Antibody replacements against a FeoA-like domain

The target is the ferrous iron transporter FeoA-like domain-containing protein from Sutterellaceae.

Target sequence: MIKPLTELGIGNPGIVTAIRGSVKEVSSLKDLGLHLGSQVKVLHGKEGDSIMVAVGDARIGINYQMAKKILVH

Starting antibody, numbered sequentially along each chain: VH: QVQLQQSGPGLVKPSQTLSLTCGISGDSISASLVEWNWLRQSPSRGLEWLGRTAYESRWKNDYAVSMKSRITINPDTSRNQFSLQLNSVTPEDTAVYYCARYSYKPGRRLTEPDYVWGRGTLVTVSS VL: QSVLTQPPSASGTPGQRVTISCSGSSSNIENVAINWYQQVPGKPPKLLIYYNDKRPSGVSDRFSGSKSGTSASLAISGLQSEDEADYYCEAIDFNTRAAVFGGGTKLTVL

Predicted starting complex, target first:
């Protein structure tokens, strides 16, 4: 099912299918390796806190409000 | 190899309920990372997604906004099949109806989508 | 709700390169993955391109996808008579998470 990254659950994989954000926000995520088609996994995070996400070999922190605008399949 | 077998009546009268069934061979309806879809296709509206069901700790459904008031998709684990019910049909619901399995194939860096489609069932809504 | 607009028809001669466009309202195409399907008459659709520009296993490299701004394109190089088919773009609606298809493009090979 398609869901926000904040609802993926710790340890569950997802594939990024949509990113809604400013040009700066989307560009920053792409520079870190997170773009449409990326396979991601949530490593750590609670509601309201930044989420630690694995993207390939990288671990990136995404603030909660931005993570709500990233849809995964 | 996964195969989908569609069944159901090809003629339905206006105001009645359209009911179709999709049987699954070569996979379990409760498989993880799999979604079970209904779509339809008509000359006037082209290809339309109607809804999906999937097992993620429990059965979950998504329906097209235009269909939410009339549509039900039900899994049947005992028969390894899923159904479509569309209530209060009109001639505008005349279409070829497809069931489809959406899943992922293993890949190196990206997971490749895998679709398996049923053969389609023409349903005509007419008096 | 998102709307994906395709030209109703396209044509080319064998060996040519043809492109089929898919345009959306405002920012919807820009923010979502675009998929492309080929449908030969009498058969269900077949996936050609996923996540804007990726090809599934078994799909010829004559097919390519791209996306720029609010428009996506399917390109078919080295056009062949068997490429005569209907082509659909597809994306999710970000707000409803529903799958949305373009109206389809009938490709004729002259």
């Amino acid at each position: 099912m398609i869901k926000p990254l904040t609802e993926l659950g710790i340890g569950n994989p997802g594939i990024v299918t949509a990113i809604r954000g400013s040009v700066k926000e989307v560009s920053s995520l792409k520079d870190l390796g997170l773009h449409l088609g990326s396979q991601v996994k949530v490593l750590h995070g609670k509601e309201g806190d930044s989420i630690m996400v694995a993207v390939g070999d990288a671990r990136i922190g995404i603030n909660y409000q931005m993570a709500k605008k990233i849809l995964v399949h | 190899q996964v195969q989908l077998q569609q069944s159901g009546p090809g003629l339905v009268k206006p105001s009645q309920t359209l009911s179709l069934t999709c049987g699954i061979s070569g996979d379990s309806i409760s498989a993880s990372l799999v979604e079970w879809n209904w779509l339809r296709q008509s000359p006037s509206r082209g290809l339309e997604w109607l809804g999906r069901t999937a097992y993620e700790s429990r059965w979950k459904n998504d329906y097209a906004v235009s269909m939410k008031s009339r549509i039900t998709i039900n899994p049947d684990t005992s028969r390894n099949q899923f159904s479509l019910q569309l209530n209060s049909v009109t001639p505008e619901d005349t279409a070829v109806y497809y069931c489809a399995r959406y899943s992922y194939k293993p890949g190196r860096r990206l997971t490749e989508p895998d679709y398996v489609w049923g053969r389609g069932t023409l349903v005509t809504v007419s008096s | 709700q998102s709307v994906l607009t395709q030209p109703p028809s396209a044509s080319g001669t064998p060996g040519q390169r043809v492109t089929i466009s898919c345009s959306g309202s405002s920012s919807n195409i820009e923010n979502v993955a675009i998929n492309w399907y080929q449908q030969v008459p009498g058969k269900p659709p077949k996936l050609l391109i996923y996540y804007n520009d990726k090809r599934p296993s078994g799909v010829s490299d004559r097919f390519s996808g791209s996306k720029s701004g609010t428009s996506a394109s399917l390109a078919i190089s080295g056009l062949q008579s068997e490429d005569e088919a209907d082509y659909y773009c597809e994306a999710i609606d970000f707000n409803t998470r529903a799958a949305v298809f373009g109206g389809g493009t009938k490709l004729t090979v002259l």

All structures and binding changes here are computed predictions, not measurements.

Trial 1. Problem: With the starting antibody as the reference, what does changing light-chain asparagine 52 to arginine in CDR-L2 do? Solution: The variant is predicted to bind far worse. Asn52 only grazes target Leu36, and with arginine the complex cannot be modelled reliably. A long, charged side chain may fit poorly beside this leucine.

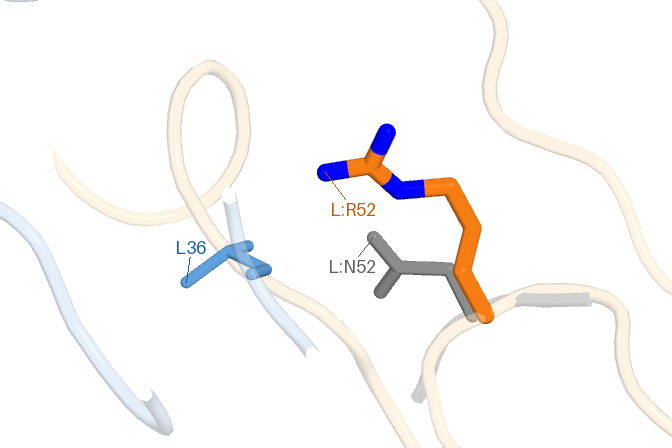
Light-chain asparagine 52 to arginine, overlaid on the reference pose near target Leu36, with the old side chain gray, the new orange and target residues blue. Throughout, dashed lines are the polar contacts of just the one model drawn; the text goes by what most predictions agree on, which may be fewer bonds.

Trial 2. Problem: How does light-chain valine 32 to tryptophan in CDR-L1 fare? Solution: Predicted binding is far worse. Val32 rests against Ala18 on a target strand, whereas tryptophan leaves the antibody's placement uncertain. Its double ring probably needs more room than this close approach allows.

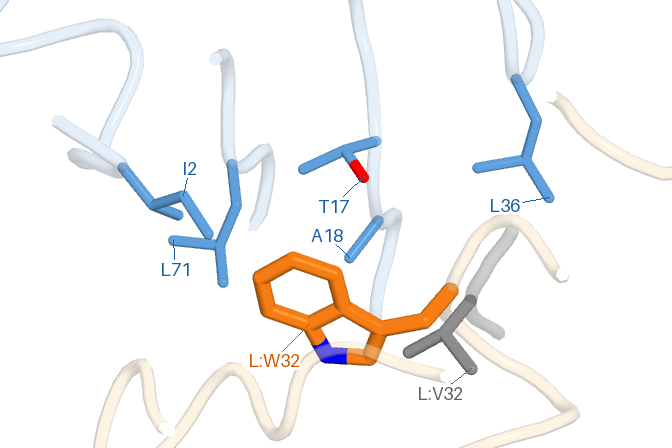
Light-chain valine 32 to tryptophan, overlaid on the reference pose near target Thr17 and Ala18.

Trial 3. Problem: What follows from light-chain isoleucine 92 to valine in CDR-L3? Solution: This design is predicted to bind better and becomes the reference. Valine keeps the contact with target Ile2 and also meets Leu71. Light-chain Arg97 trades its hydrogen bond to the target's Ile2 backbone for a salt bridge with Glu7. Removing one carbon may let the loop settle more comfortably against this hydrophobic patch.

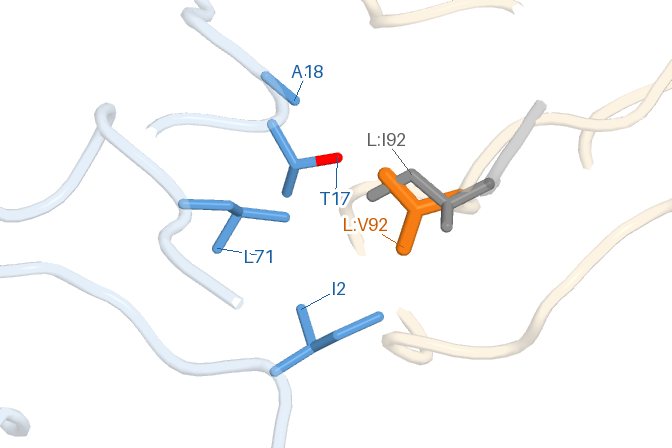
Light-chain isoleucine 92 to valine, with target Ile2 and Leu71.

Trial 4. Problem: What is the effect of light-chain asparagine 31 to arginine in CDR-L1? Solution: The replacement is predicted to bind far worse. Asn31 makes a backbone-to-backbone hydrogen bond with target Ile19 and nestles against Ile19 and Val26. Arginine yields no dependable arrangement, suggesting that the compact side chain matters alongside the backbone bond.

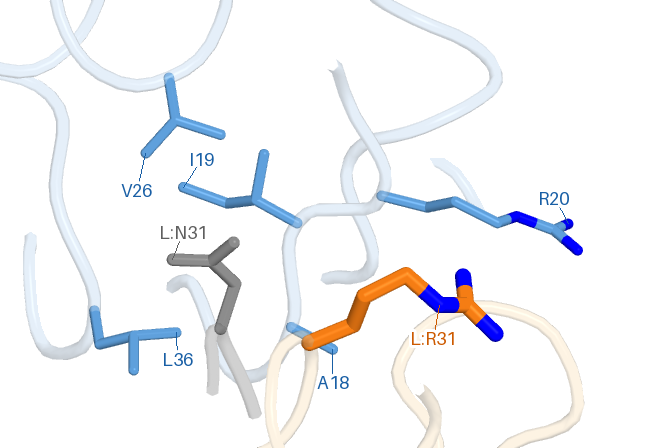
Light-chain asparagine 31 to arginine, overlaid on the reference pose near target Ile19 and Val26.

Trial 5. Problem: How does light-chain lysine 54 to arginine in CDR-L2 compare? Solution: Predicted binding is about the same, so the reference stays. Lys54 has no lasting target contact, while arginine touches target Gly37 and hydrogen-bonds to its backbone. An added bond, perhaps exposed to competing water, need not bring a net gain.

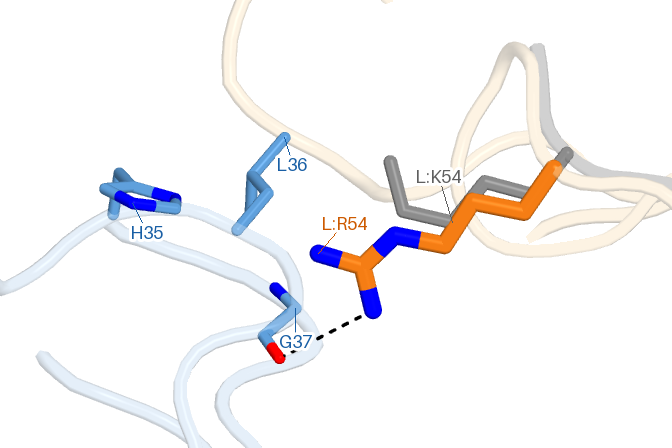
Light-chain lysine 54 to arginine, with target His35, Leu36 and Gly37.

Trial 6. Problem: What happens with heavy-chain tyrosine 102 to phenylalanine in CDR-H3? Solution: It is predicted to bind worse. Tyr102 lies against target His73, a contact phenylalanine does not maintain. Heavy-chain Tyr104 also loses its hydrogen bond to that histidine's backbone, although light-chain Val92 gains contact with target Thr17. The tyrosine hydroxyl may help position the ring and its loop.

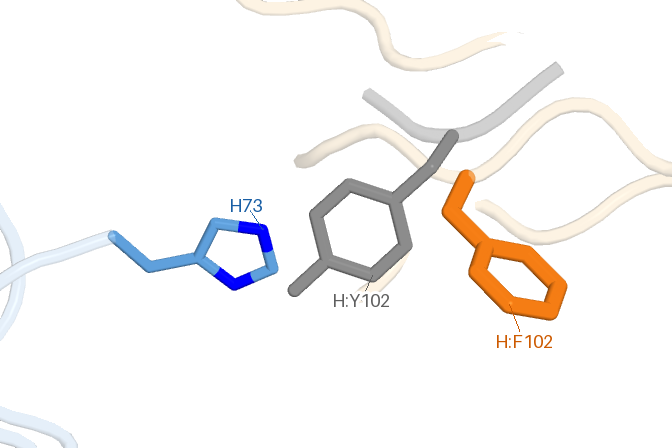
Heavy-chain tyrosine 102 to phenylalanine, with target His73.

Trial 7. Problem: What does light-chain phenylalanine 94 to leucine in CDR-L3 do? Solution: The variant is predicted to bind far worse. Phe94 spreads across target Ala18, Arg20, Lys69 and Leu71, whereas leucine makes only a backbone hydrogen bond to Arg20. A new salt bridge from heavy-chain Arg109 to target Asp57 and contact between light-chain Val92 and target Thr17 do not compensate. A broad ring seems suited to this patch, where arginine and lysine stems also offer nonpolar surface.

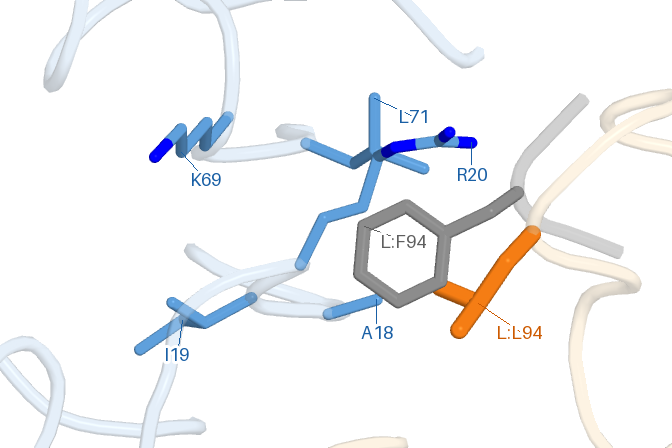
Light-chain phenylalanine 94 to leucine, with target Ala18, Arg20, Lys69 and Leu71.

Trial 8. Problem: How do light-chain valine 92 to threonine and phenylalanine 94 to leucine fare together? Solution: Predicted binding is far worse. No trustworthy complex emerges to show whether their hydrophobic contacts around target Leu71 survive. Threonine adds polarity to a greasy site, but Leu94 is already damaging alone, so threonine's share is unknown.

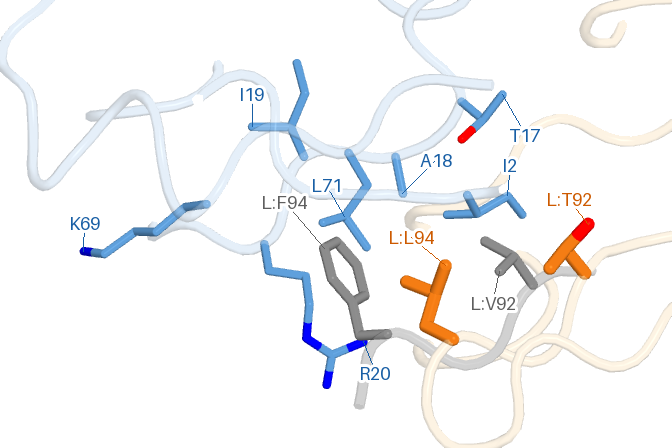
Light-chain valine 92 to threonine and phenylalanine 94 to leucine, with target Ile2, Ala18 and Leu71.

Trial 9. Problem: What results from heavy-chain tyrosine 104 to threonine in CDR-H3 with light-chain asparagine 95 to valine in CDR-L3? Solution: The pair is predicted to bind about as well as the reference and is not kept. Tyr104 contacts target Ile15 and hydrogen-bonds to the His73 backbone, while threonine merely brushes Ile15. Asn95 hydrogen-bonds to target Arg20, which valine only skims. Both bonds appear dispensable here, though opposing effects could cancel.

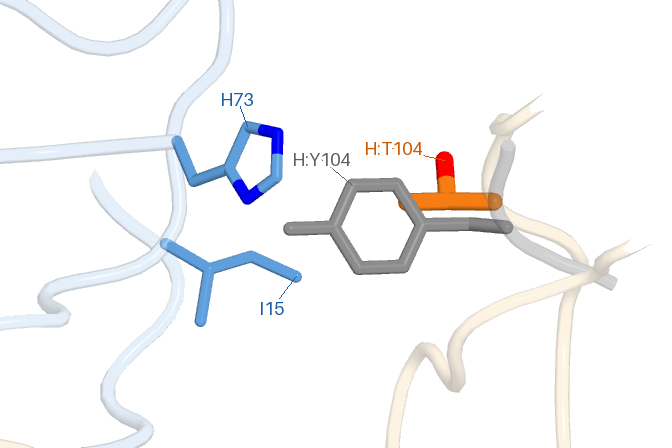
Heavy-chain tyrosine 104 to threonine, with target Ile15 and His73.

Trial 10. Problem: What about heavy-chain arginine 52 to tyrosine in CDR-H2 with light-chain phenylalanine 94 to tyrosine? Solution: Together they are predicted to bind worse. Tyr52 still touches target Met1. Tyr94 retains target Ala18, Arg20 and Leu71 but swaps packing against Lys69 for a hydrogen bond to its backbone. Light-chain Val92 gains target Thr17, while heavy-chain Thr111 loses target Ile15. Heavy-chain Glu56 loses its hydrogen bond to Met1, and Asp62 its contact there. A looser hold on the target's N-terminus may be responsible, but neither replacement is isolated.

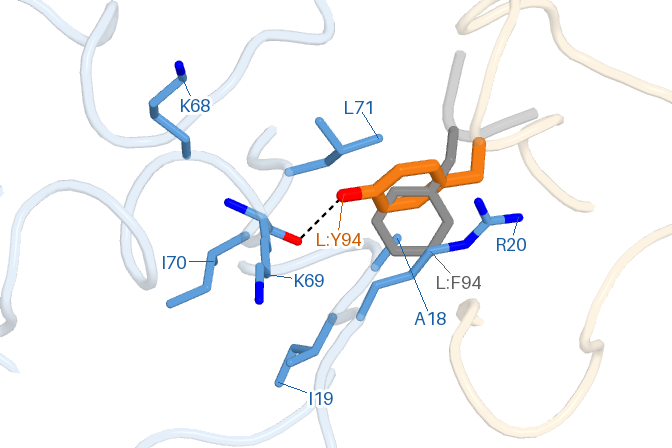
Light-chain phenylalanine 94 to tyrosine, with target Ala18, Arg20, Lys69 and Leu71.

Trial 11. Problem: How does heavy-chain arginine 109 to leucine in CDR-H3 compare? Solution: It is predicted to bind far worse. Arg109 only just reaches target Gln39, yet with leucine the binding arrangement becomes uncertain. So light a contact does not explain the loss.

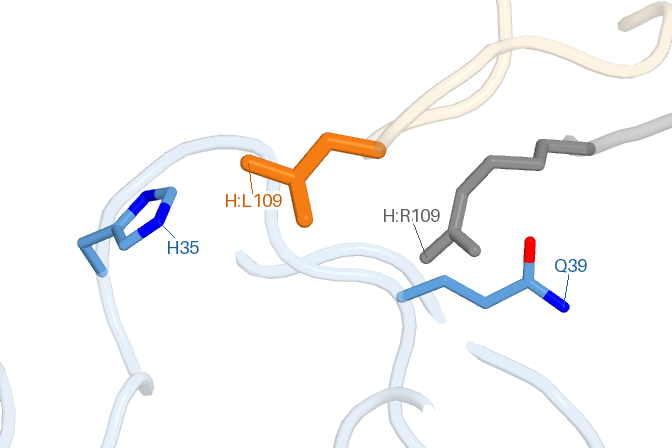
Heavy-chain arginine 109 to leucine, overlaid on the reference pose near target His35 and Gln39.

Trial 12. Problem: What follows from heavy-chain leucine 110 to valine in CDR-H3 with light-chain alanine 33 to histidine in CDR-L1? Solution: Predicted binding is far worse. Leu110 leans on target Pro13 and Gln39, and Ala33 fits against target Thr17, their backbones hydrogen-bonded. The variant cannot be placed reliably. Valine may fall short or histidine may crowd the strand; the trial cannot separate them.

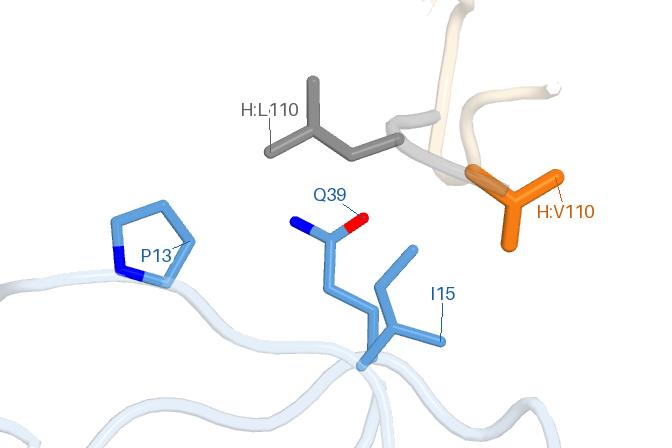
Heavy-chain leucine 110 to valine, overlaid on the reference pose near target Pro13, Ile15 and Gln39.

Trial 13. Problem: What does heavy-chain tyrosine 102 to lysine do? Solution: This variant is predicted to bind far worse. A flexible, charged chain replaces the ring against target His73, and no convincing complex results. Together with the phenylalanine outcome, this suggests that both ring and hydroxyl are useful.

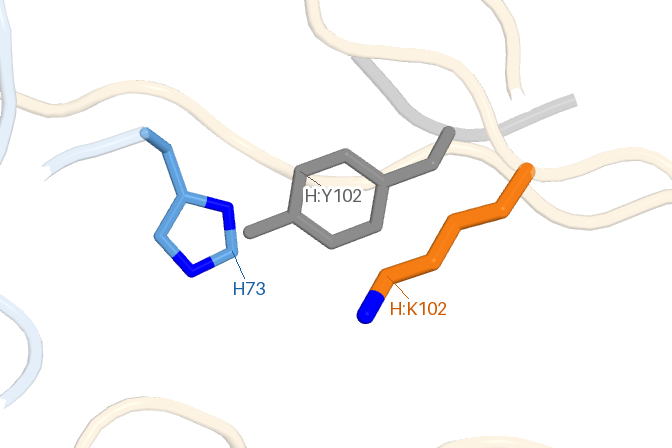
Heavy-chain tyrosine 102 to lysine, with target His73.

Trial 14. Problem: How do light-chain alanine 33 to serine and arginine 97 to glutamine, in CDR-L1 and CDR-L3, fare? Solution: The pair is predicted to bind far worse, with no well-defined placement. Serine adds a hydroxyl where alanine sits snugly against target Thr17. Glutamine is shorter than Arg97, which runs along target Ile2, Lys3 and Pro4, and lacks its charge for pairing with Glu7. Either replacement could be responsible.

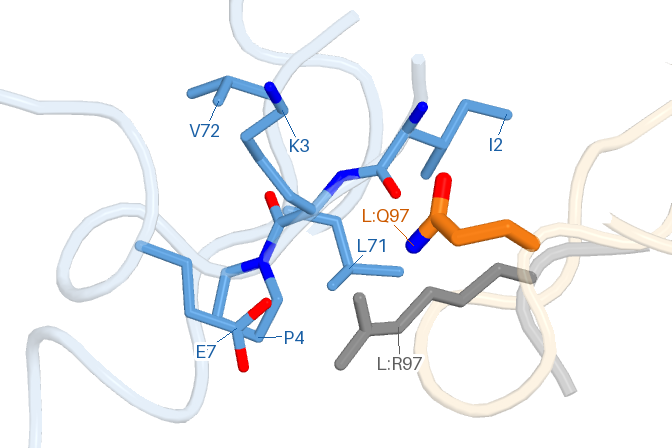
Light-chain arginine 97 to glutamine, overlaid on the reference pose near target Ile2, Lys3, Pro4 and Glu7.

Trial 15. Problem: What results from heavy-chain proline 106 to phenylalanine in CDR-H3 with light-chain arginine 97 to tyrosine? Solution: The design is predicted to bind better and becomes the reference. Pro106 has no persistent target contact, whereas phenylalanine covers target Pro13, Gly14 and Ile15. Tyr97 keeps target Ile2 and Pro4 and adds Leu71, giving up Lys3 and the Glu7 salt bridge. In the heavy chain, Glu35 gains packing against target Met1, Tyr104 moves its hydrogen bond from the His73 backbone to that of Met1, Gly107 gains a backbone hydrogen bond to target Gln39, and Thr111 leaves Ile15. Both rings plausibly help by covering nonpolar surface, but neither can be credited alone.

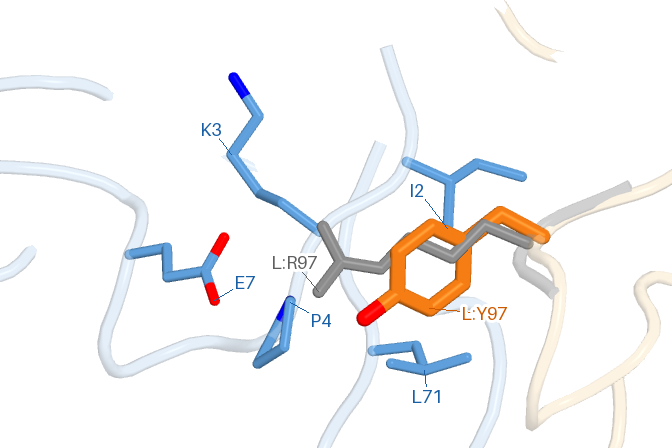
Light-chain arginine 97 to tyrosine, with target Ile2, Pro4, Glu7 and Leu71.

Trial 16. Problem: How does light-chain asparagine 31 to arginine fare in this reference? Solution: Again it is predicted to bind far worse. Arginine keeps the backbone bond with target Ile19 and adds a hydrogen bond to the Gly21 backbone, but loses asparagine's fit against Ile19 and Val26. The antibody shifts, separating heavy-chain Tyr102 from target His73 and breaking the bond between heavy-chain Tyr104 and target Met1. Relief of the like-charge approach between heavy-chain Lys60 and target Lys3 does not compensate. Arginine appears too long for this site.

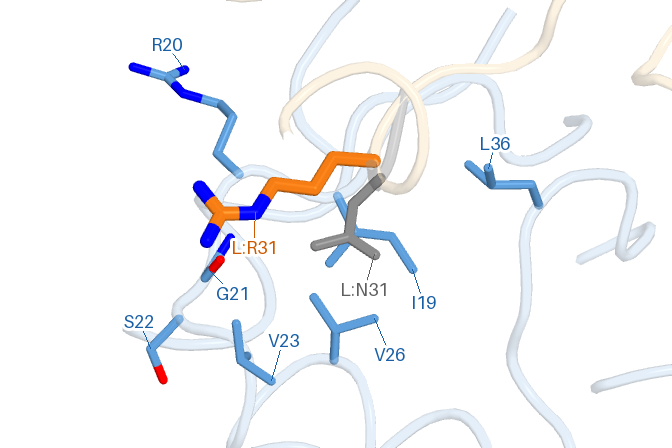
Light-chain asparagine 31 to arginine, with target Ile19, Gly21 and Val26.

Trial 17. Problem: What is the effect of light-chain proline 56 to alanine in CDR-L2? Solution: Predicted binding is worse. Neither residue keeps in touch with the target, so contacts offer no explanation, though proline may steady the loop.

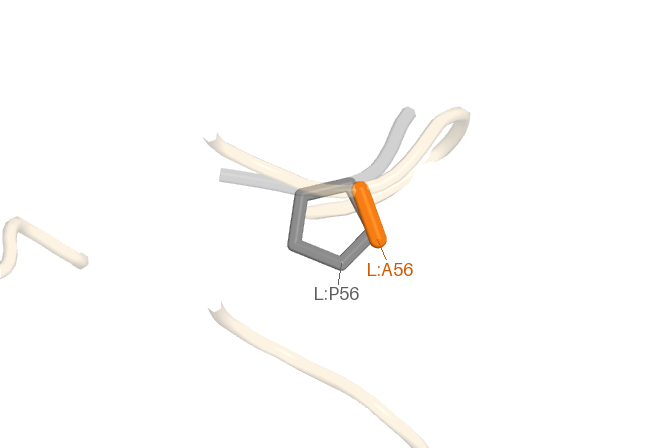
Light-chain proline 56 to alanine, with no target residue near enough to draw.

The best design is that of trial 15, predicted to bind better than the start through a confidently modelled interface. It carries light-chain isoleucine 92 to valine, light-chain arginine 97 to tyrosine and heavy-chain proline 106 to phenylalanine.

Final sequence: VH: QVQLQQSGPGLVKPSQTLSLTCGISGDSISASLVEWNWLRQSPSRGLEWLGRTAYESRWKNDYAVSMKSRITINPDTSRNQFSLQLNSVTPEDTAVYYCARYSYKFGRRLTEPDYVWGRGTLVTVSS VL: QSVLTQPPSASGTPGQRVTISCSGSSSNIENVAINWYQQVPGKPPKLLIYYNDKRPSGVSDRFSGSKSGTSASLAISGLQSEDEADYYCEAVDFNTYAAVFGGGTKLTVL

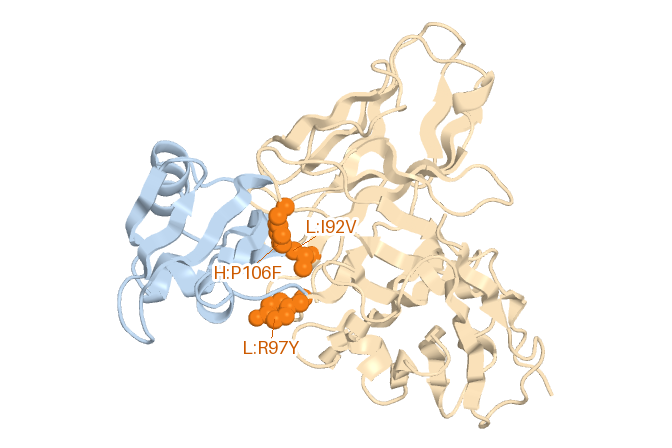
The final complex, with the target pale blue, the antibody pale orange and side chains differing from the start as orange spheres.

Against this target, the predictions favor nonpolar coverage of its strands and N-terminal loop. In the light chain, that means Phe94 across target Ala18, Arg20, Lys69 and Leu71, the compact Val92 beside Ile2, and small residues at 31 to 33, where backbones pair with target Thr17 and Ile19. Light-chain Tyr97 and heavy-chain Phe106 are favored as a pair, covering target Ile2, Pro4 and Leu71, and Pro13 to Ile15, respectively. In the heavy chain, tyrosine is preferred at 102 against target His73, while Glu35, Arg52, Glu56 and their neighbors surround target Met1, though their individual contributions are untested.

The predictions disfavor arginine at light-chain 31 or 52, tryptophan at 32 and leucine at 94. They also favor keeping heavy-chain Arg109 and light-chain Pro56 despite their sparse or absent contacts. An extra hydrogen bond is no guarantee of better predicted binding, especially when it comes at the cost of a close fit.